# Mutating a nanobody against a cyanobacterial DUF952 protein

The target, a DUF952 domain-containing protein from Cyanophyceae: MALIFHIAERSQWQAAEADGVYQHPSLQTEGFIHCSTAEQVVWVANSFFRGQQGLVLLGIDSEQLGETLRYDEVEGVGAFPHVYGPIACDAVVQVLQFEPDADGTFALPSEVLSFEF

The starting binder, a 124-residue nanobody: QVQLQESGGGLVQAGGSLRLSCAASGRTDSIAISGWFRQAPGKEREFVAAILSIDGSTYDADSVKGRFAISRDNAKNTVYLQMNSLKPEDTAVYYCAAKTYEVSGGRQESKSYWGQGTQVTVSS

Predicted structure:
Amino acid sequence: MALIFHIAERSQWQAAEADGVYQHPSLQTEGFIHCSTAEQVVWVANSFFRGQQGLVLLGIDSEQLGETLRYDEVEGVGAFPHVYGPIACDAVVQVLQFEPDADGTFALPSEVLSFEF
Amino acid sequence: QVQLQESGGGLVQAGGSLRLSCAASGRTDSIAISGWFRQAPGKEREFVAAILSIDGSTYDADSVKGRFAISRDNAKNTVYLQMNSLKPEDTAVYYCAAKTYEVSGGRQESKSYWGQGTQVTVSS
């Protein structure tokens, strides 16, 4: 099982659990949901989510995503997993609290590292 | 392919120190995350510490925070675990692990590699 990760608002995840499917506004605006590998998560969090409360980190079984998952090269940054469609909640195998430290920066939850190997 | 070889285990008295080494060979430039795990008899394997290749940031399990430190020597392709203030409950087989990622044709292949383990025994 190879995991990819998505930083979500807790309320959006809770709503998705009721529907069985997670959708993000980026599907409408960009055509895909932004995800990260384990080593990319903290860079994304500190670049775009610094200081934000009420987040969860979703661990997604990439093998359940099929053809919707692509790793797209972002020049100067690297290849990122993008999901071109909604994510079935059954594919989400981890839901972790993801809150910033007092200085507004994020660190990986140790559960991510435990499961990554 | 990546091969990992641990060394530095042994018998030590409580309160003592050991440094474990993990020498990596093969496609070592592809290693994204290096880590240490341990397994005591009759228990599940547990995370101890990790270091990210991208920025050298380190992460420690709560049970060892402040006592153990992971580090890396890139010139030697070696990752270390410095273990201080050892307790009998630290007795376990310690495993080095490495995670690689490779992207081709829009798909990612990820692989985990494990060493054979090194025994650490802490006597009271």

The site includes the target's helical Glu39 and Trp43, its strand residue Tyr71, and its C-terminal stretch from Leu108 to Phe117. Numbering is sequential along each chain and follows no antibody scheme. All structures and binding outcomes here are computed by a prediction model, not measured. Each candidate mutates the parent, the best binder so far, and its mutations are kept only if it becomes the new parent.

1. A32V/S34T alters CDR1, where Ala32 rests on target Glu39 and Ser34 grazes target Phe117. Upon mutation, the complex is predicted to form about as readily. Val32 keeps the Glu39 contact and Thr34 makes no steady one, so the added bulk seems to contribute little.

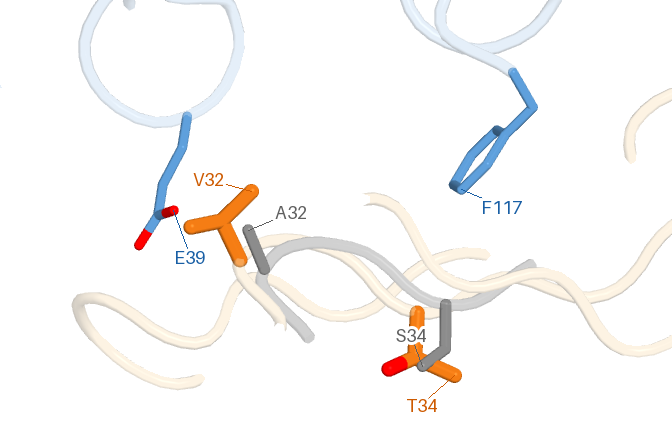
A32V/S34T near target Glu39 and Phe117, with old side chains gray, new ones orange and target residues blue. Dashes in these pictures mark polar contacts in a single prediction; the description keeps to bonds found in a majority of the models.

2. Y59F/R107P changes CDR2's Tyr59, which lies against target Ala107, Leu108 and Leu113, and CDR3's Arg107, which brushes target Tyr71. The predicted verdict is reduced binding. No reliable pose emerges. Either the missing hydroxyl or proline's constraint on the loop could be responsible.

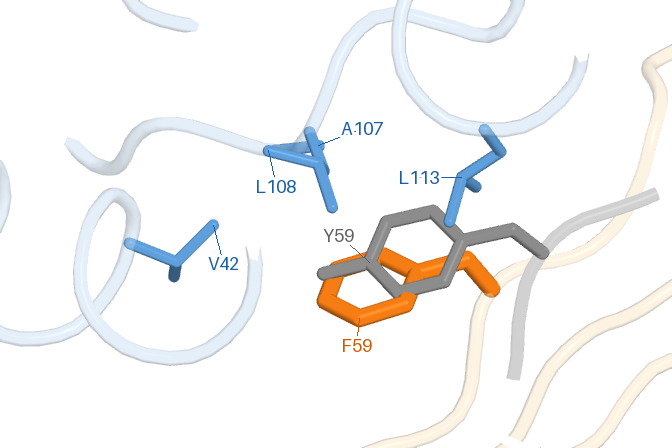
Y59F with target Ala107, Leu108 and Leu113.

3. I54S/K99R replaces CDR2's Ile54, marginally touching target Glu39, and CDR3's Lys99, which hydrogen-bonds to the target's Glu116 backbone and packs against Glu116 and Phe117. For this binder, modelled association is disfavored relative to the parent. Its placement is uncertain, so contacts cannot explain the loss.

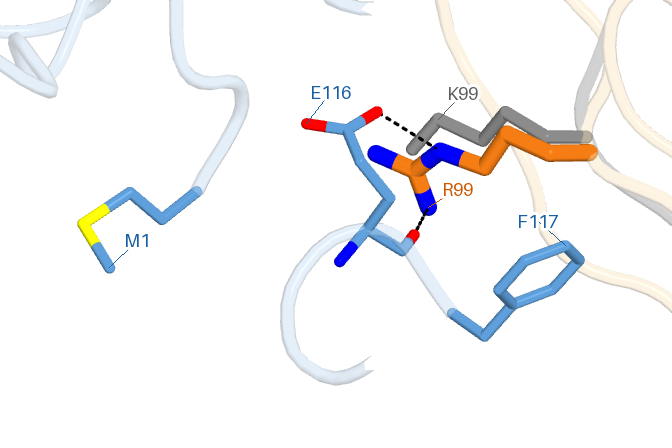
K99R with target Glu116 and Phe117.

4. Y59A/S112N removes the ring covering target Ala107, Leu108 and Leu113, and enlarges CDR3's Ser112, which meets target Phe117. With these mutations, the complex is expected to form about as readily. Ala59 touches target Ser110 and Leu113, Asn112 stays on Phe117, and binder Leu52 gains contact with target Glu39 and Leu113. The ring appears dispensable, perhaps because neighbors compensate.

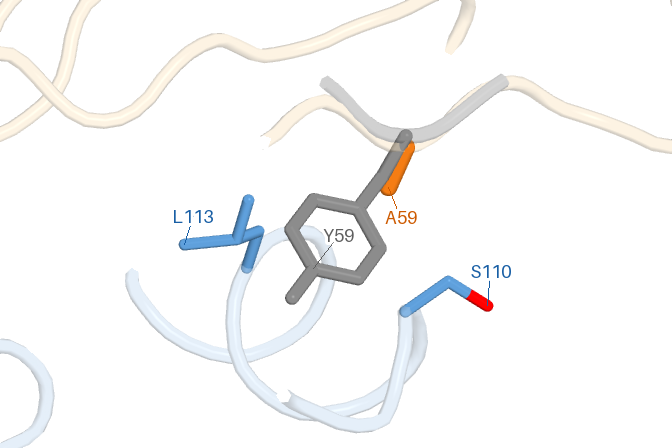
Y59A with target Ser110 and Leu113, the old binder overlaid on the new pose.

5. Y101K/S110W alters CDR3. Tyr101 packs against target Thr37 and Glu39 and hydrogen-bonds to Glu116, while Ser110 skims target Ala2. The computed verdict is greatly reduced binding, with no dependable pose. Lysine ought to suit the nearby glutamates, but it may fit poorly, or the bulky tryptophan may interfere.

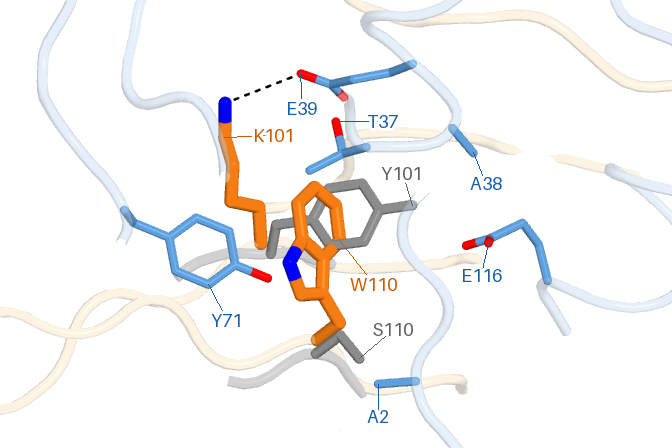
Y101K/S110W with target Ala2, Thr37, Glu39 and Glu116.

6. D55V/Y59Q changes CDR2's Asp55, which has no steady target contact, and Tyr59, on target Ala107, Leu108 and Leu113. For this binder, predicted association is favored, and it becomes the parent. Gln59 hydrogen-bonds to the target backbone at Pro109, Glu111, Val112 and Leu113, and Val55's backbone bonds to target Glu39. An amide suits exposed backbone groups, and removing aspartate may ease repulsion from Glu39; either could help.

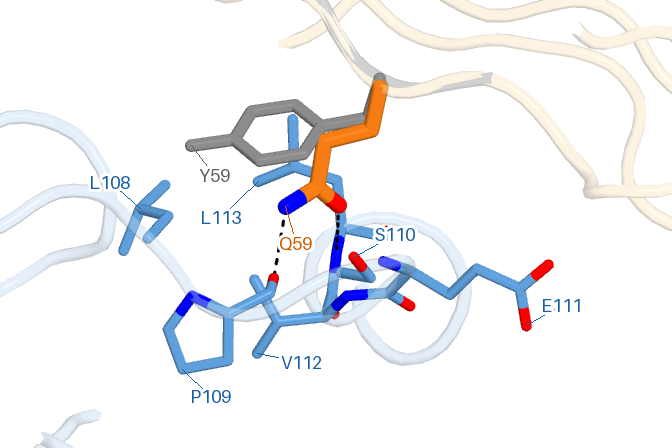
Y59Q with target Pro109, Glu111, Val112 and Leu113, the old binder overlaid on the new pose.

7. A97Q/G106Y enlarges CDR3's Ala97, which sits against target Phe117, and Gly106, which pairs backbone to backbone with target Tyr71. Upon mutation, the complex is predicted to form far less readily. The model cannot place it with confidence. Glutamine may crowd Phe117, or the loop may need glycine's flexibility to reach Tyr71.

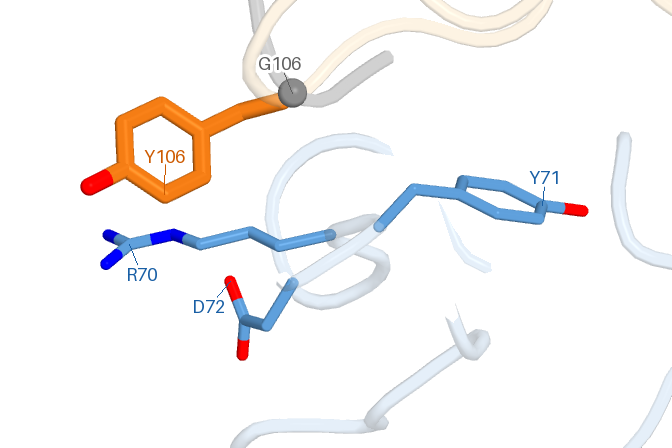
G106Y with target Arg70, Tyr71 and Asp72, the variant overlaid on the parent's pose.

8. Q59Y/K99R replaces Gln59, bonded to the target backbone from Pro109 to Leu113, and Lys99, bonded to that of target Met1 and Glu116 and resting on Phe117. The predicted verdict is sharply reduced binding. No trustworthy pose results. This particular parent may depend on glutamine's hydrogen bonds, though arginine could also contribute to the loss.

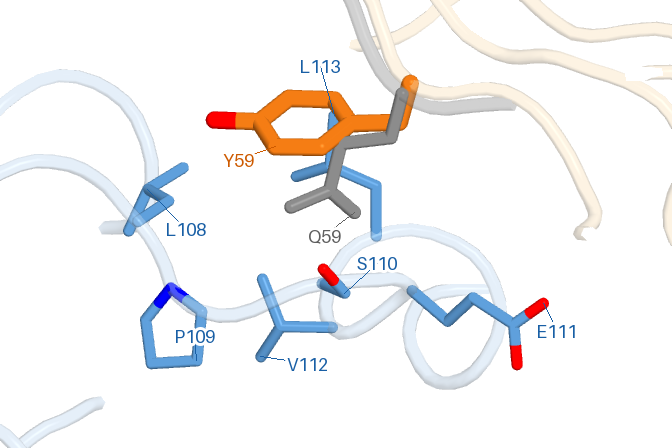
Q59Y with target Leu108 through Leu113, the variant overlaid on the parent's pose.

9. S34T/V103I adds a methyl group each to Ser34, at the edge of target Phe117, and CDR3's Val103, on target Tyr71. For this binder, computed association is disfavored. Both positions keep their partners while contacts elsewhere reshuffle, giving no clear explanation.

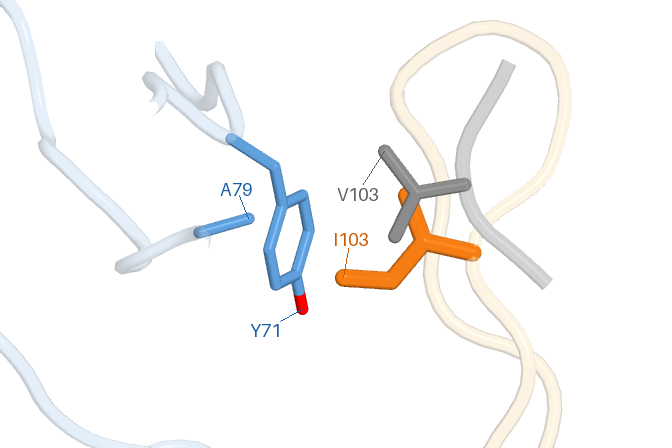
V103I with target Tyr71 and Ala79.

10. L52I/Y101R changes CDR2's Leu52, against target Ala38, Glu39 and Leu113, and Tyr101, hydrogen-bonded to target Glu116. With these mutations, the complex is predicted to form far more readily, and this becomes the parent. Arg101 forms salt bridges with Glu39 and Glu116. Ile52 keeps Glu39 and Leu113, which binder Ile33 now also touches. Arginine's broad, charged tip plausibly spans the glutamates better than lysine could, though its effect is not separated from that of Ile52.

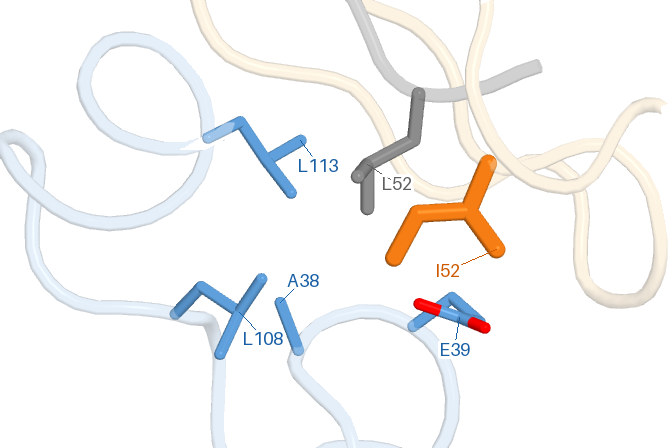
L52I with target Ala38, Glu39 and Leu113.

11. Q59Y/K99R returns on the new parent, where Gln59 bonds to the backbone of target Leu108, Pro109 and Leu113, and Lys99 to that of Glu116. The predicted verdict is essentially unchanged binding. Tyr59 packs against target Ala107, Leu108 and Leu113, and Arg99 adds a salt bridge to Glu116. The contrast with candidate 8 shows that context matters: Ile52 and Arg101 may steady the interface enough to tolerate the pair.

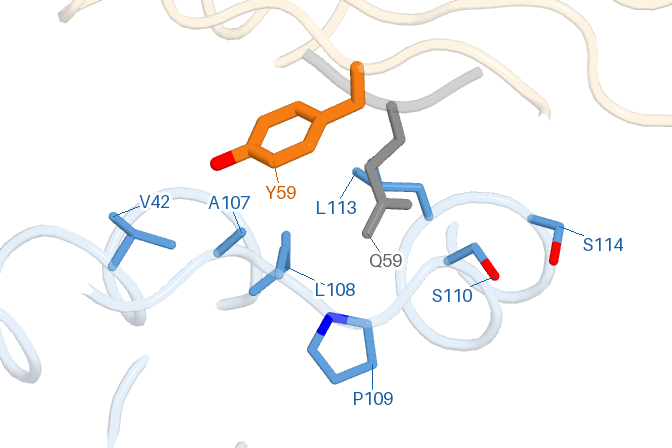
Q59Y with target Ala107, Leu108, Pro109 and Leu113.

12. S57G/S112L alters CDR2's Ser57, just touching target Val42, and Ser112, just touching target Glu116 and Phe117. For this binder, modelled association is on par with the parent. Gly57 grazes target Leu113. Leu112 settles against Phe117, but binder Lys99 and Trp114 lose that ring, suggesting an exchange of contacts with no net gain.

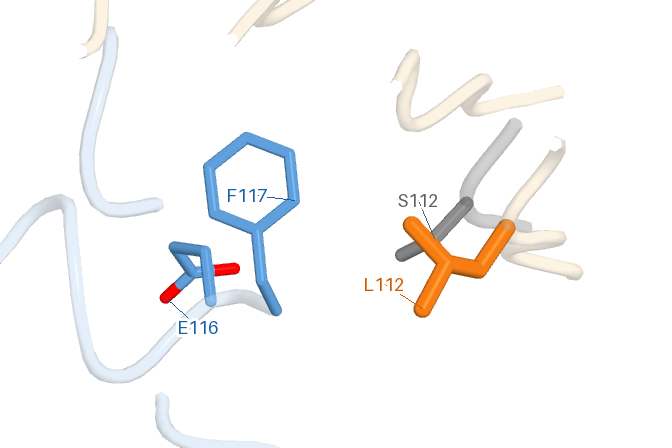
S112L with target Glu116 and Phe117.

13. A32V/A50R enlarges Ala32, on target Glu39, and CDR2's Ala50, on target Leu113. Upon mutation, the complex is expected to form much less readily. Both keep their partners, but binder Ile33 loses Leu113 and Gln59 loses its bond to target Pro109. Since Val32 is tolerated in candidate 1, the likelier cause is a long, charged arginine crowding a hydrophobic spot.

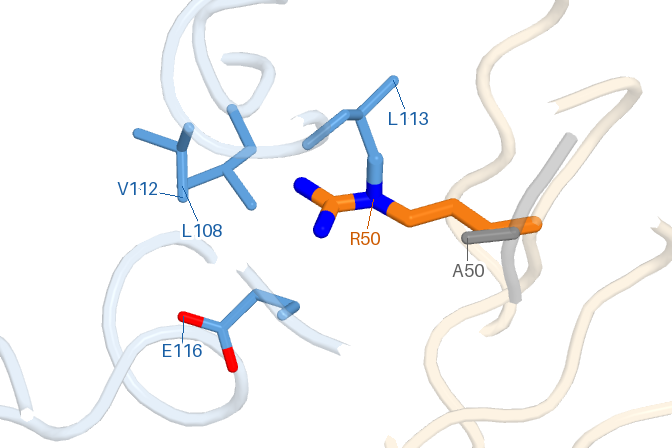
A50R with target Leu108, Val112, Leu113 and Glu116.

14. G35S/S112M changes CDR1's Gly35 and CDR3's Ser112, both lightly touching target Phe117. The computed verdict is greatly reduced binding, and no convincing pose is found. Position 112 accepts asparagine and leucine in other candidates, so suspicion falls on position 35, which may lack room for a side chain.

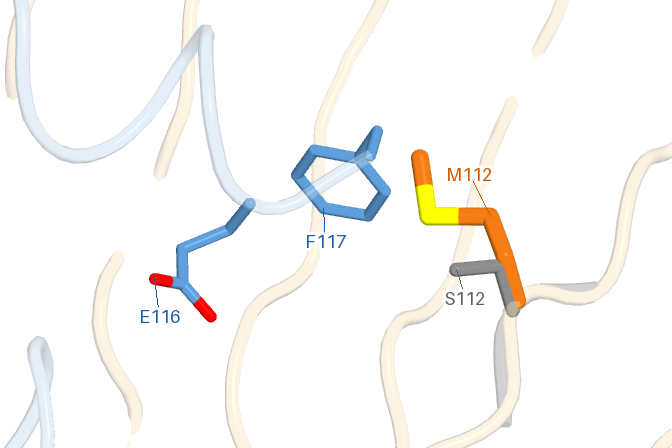
S112M with target Glu116 and Phe117, the variant overlaid on the parent's pose.

15. G35M/K99M replaces Gly35, beside target Phe117, and Lys99, which packs there and bonds to the target's Glu116 backbone. For this binder, predicted association is strongly disfavored. The pose shifts: Met35 reaches target Leu113 and Phe117, while binder Ile33 loses Glu116 and Phe117. Met99 still packs but lacks the hydrogen bond. Both crowding and the missing amine are plausible causes.

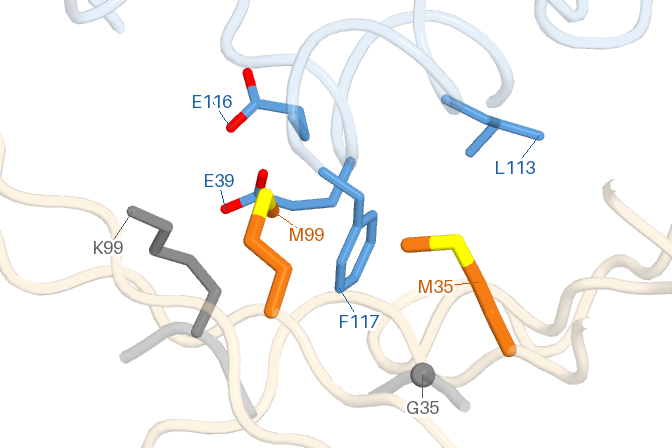
G35M/K99M with target Leu113, Glu116 and Phe117.

16. I52V/S112A trims Ile52, on target Glu39 and Leu113, and Ser112, at the fringe of target Glu116 and Phe117. With these mutations, the complex is predicted to form more readily, and this becomes the parent. Val52 keeps both partners and Ala112 only brushes Phe117. Binder Ile54 gains target Glu39 and Gln40, and Val55 gains target Trp43, so the trimming may let CDR2 settle closer to the helix.

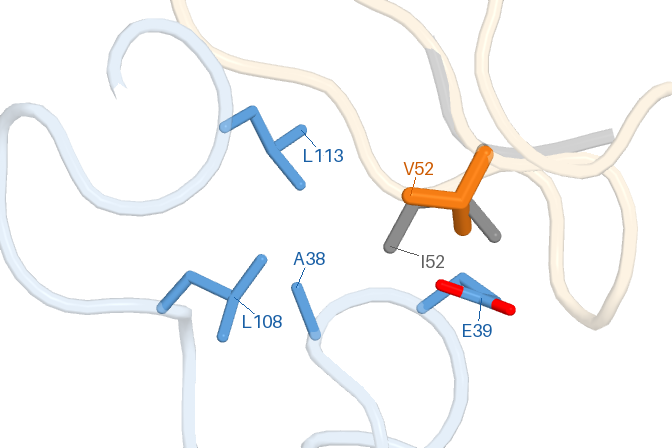
I52V with target Glu39 and Leu113.

17. A97L/R101S changes Ala97, against target Phe117, and Arg101, bridging target Glu39 and Glu116. The predicted verdict is greatly reduced binding. The pose is unreliable. Serine cannot make the salt bridges, and leucine may crowd Phe117 as glutamine might in candidate 7.

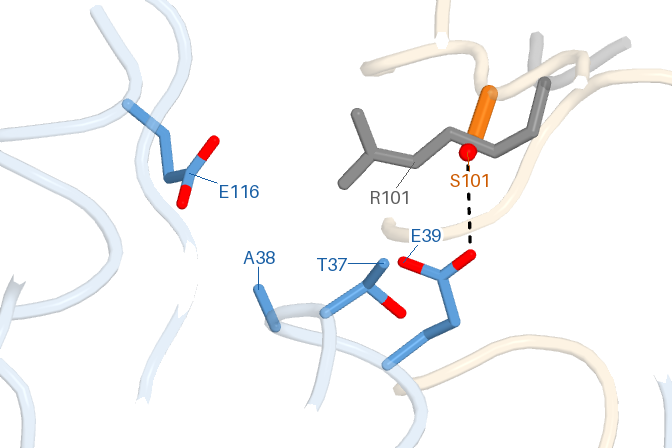
R101S with target Thr37, Glu39 and Glu116.

18. V55I/G106R enlarges Val55, on target Val42 and Trp43, and Gly106, paired with the target's Tyr71 backbone. For this binder, modelled association is strongly disfavored. Ile55 keeps only Trp43. Arg106 bonds to the backbone of target Glu67, and binder Gly105 takes over the Tyr71 pairing. This slip in register suggests that the loop prefers glycine at 106, though Ile55 may share the cost.

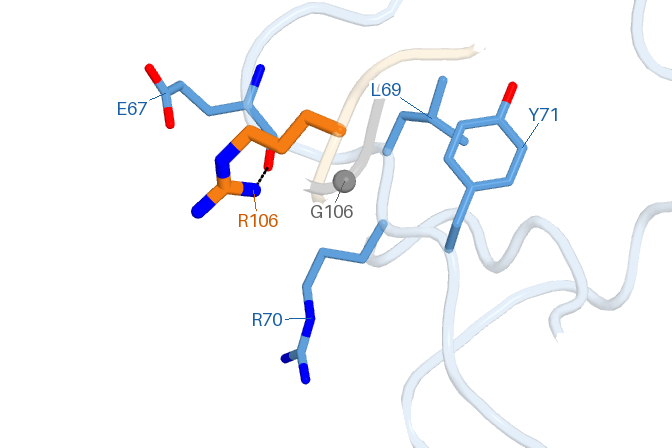
G106R with target Glu67, Leu69, Arg70 and Tyr71, the old binder overlaid on the new pose.

The best design is candidate 16, carrying L52V/D55V/Y59Q/Y101R/S112A relative to the start. It is predicted to bind far better than the starting nanobody, with a confidently modelled interface.

Its sequence: QVQLQESGGGLVQAGGSLRLSCAASGRTDSIAISGWFRQAPGKEREFVAAIVSIVGSTQDADSVKGRFAISRDNAKNTVYLQMNSLKPEDTAVYYCAAKTREVSGGRQESKAYWGQGTQVTVSS

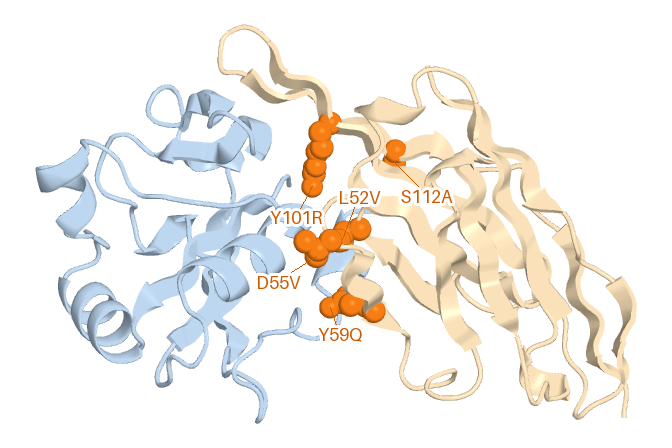
The final complex, with the target pale blue, the binder pale orange and side chains that differ from the start as orange spheres.

The predictions favor a binder that complements the target's Glu39 and Glu116, with Arg101 bridging them and Lys99 donating a hydrogen bond to the Glu116 backbone. Target Phe117 is best enclosed by the binder's Ile33, Phe37, Lys99 and Trp114, with Gly35 and Ala97 left small. Around target Leu113 and the helix bearing Trp43, the models favor compact hydrophobic side chains: Ala50, Val52, Ile54 and Val55. Binder Gln59 suits the exposed target backbone near Pro109, although tyrosine can serve in some contexts. At target Tyr71, they favor packing by Val103 and backbone pairing by Gly106.

The predictions argue against enlarging binder positions 35, 50, 97 or 106, and against giving up Arg101 or a hydrogen-bond donor at 99, while position 112 appears more forgiving. Because every candidate pairs its mutations, these preferences for single positions remain inferences.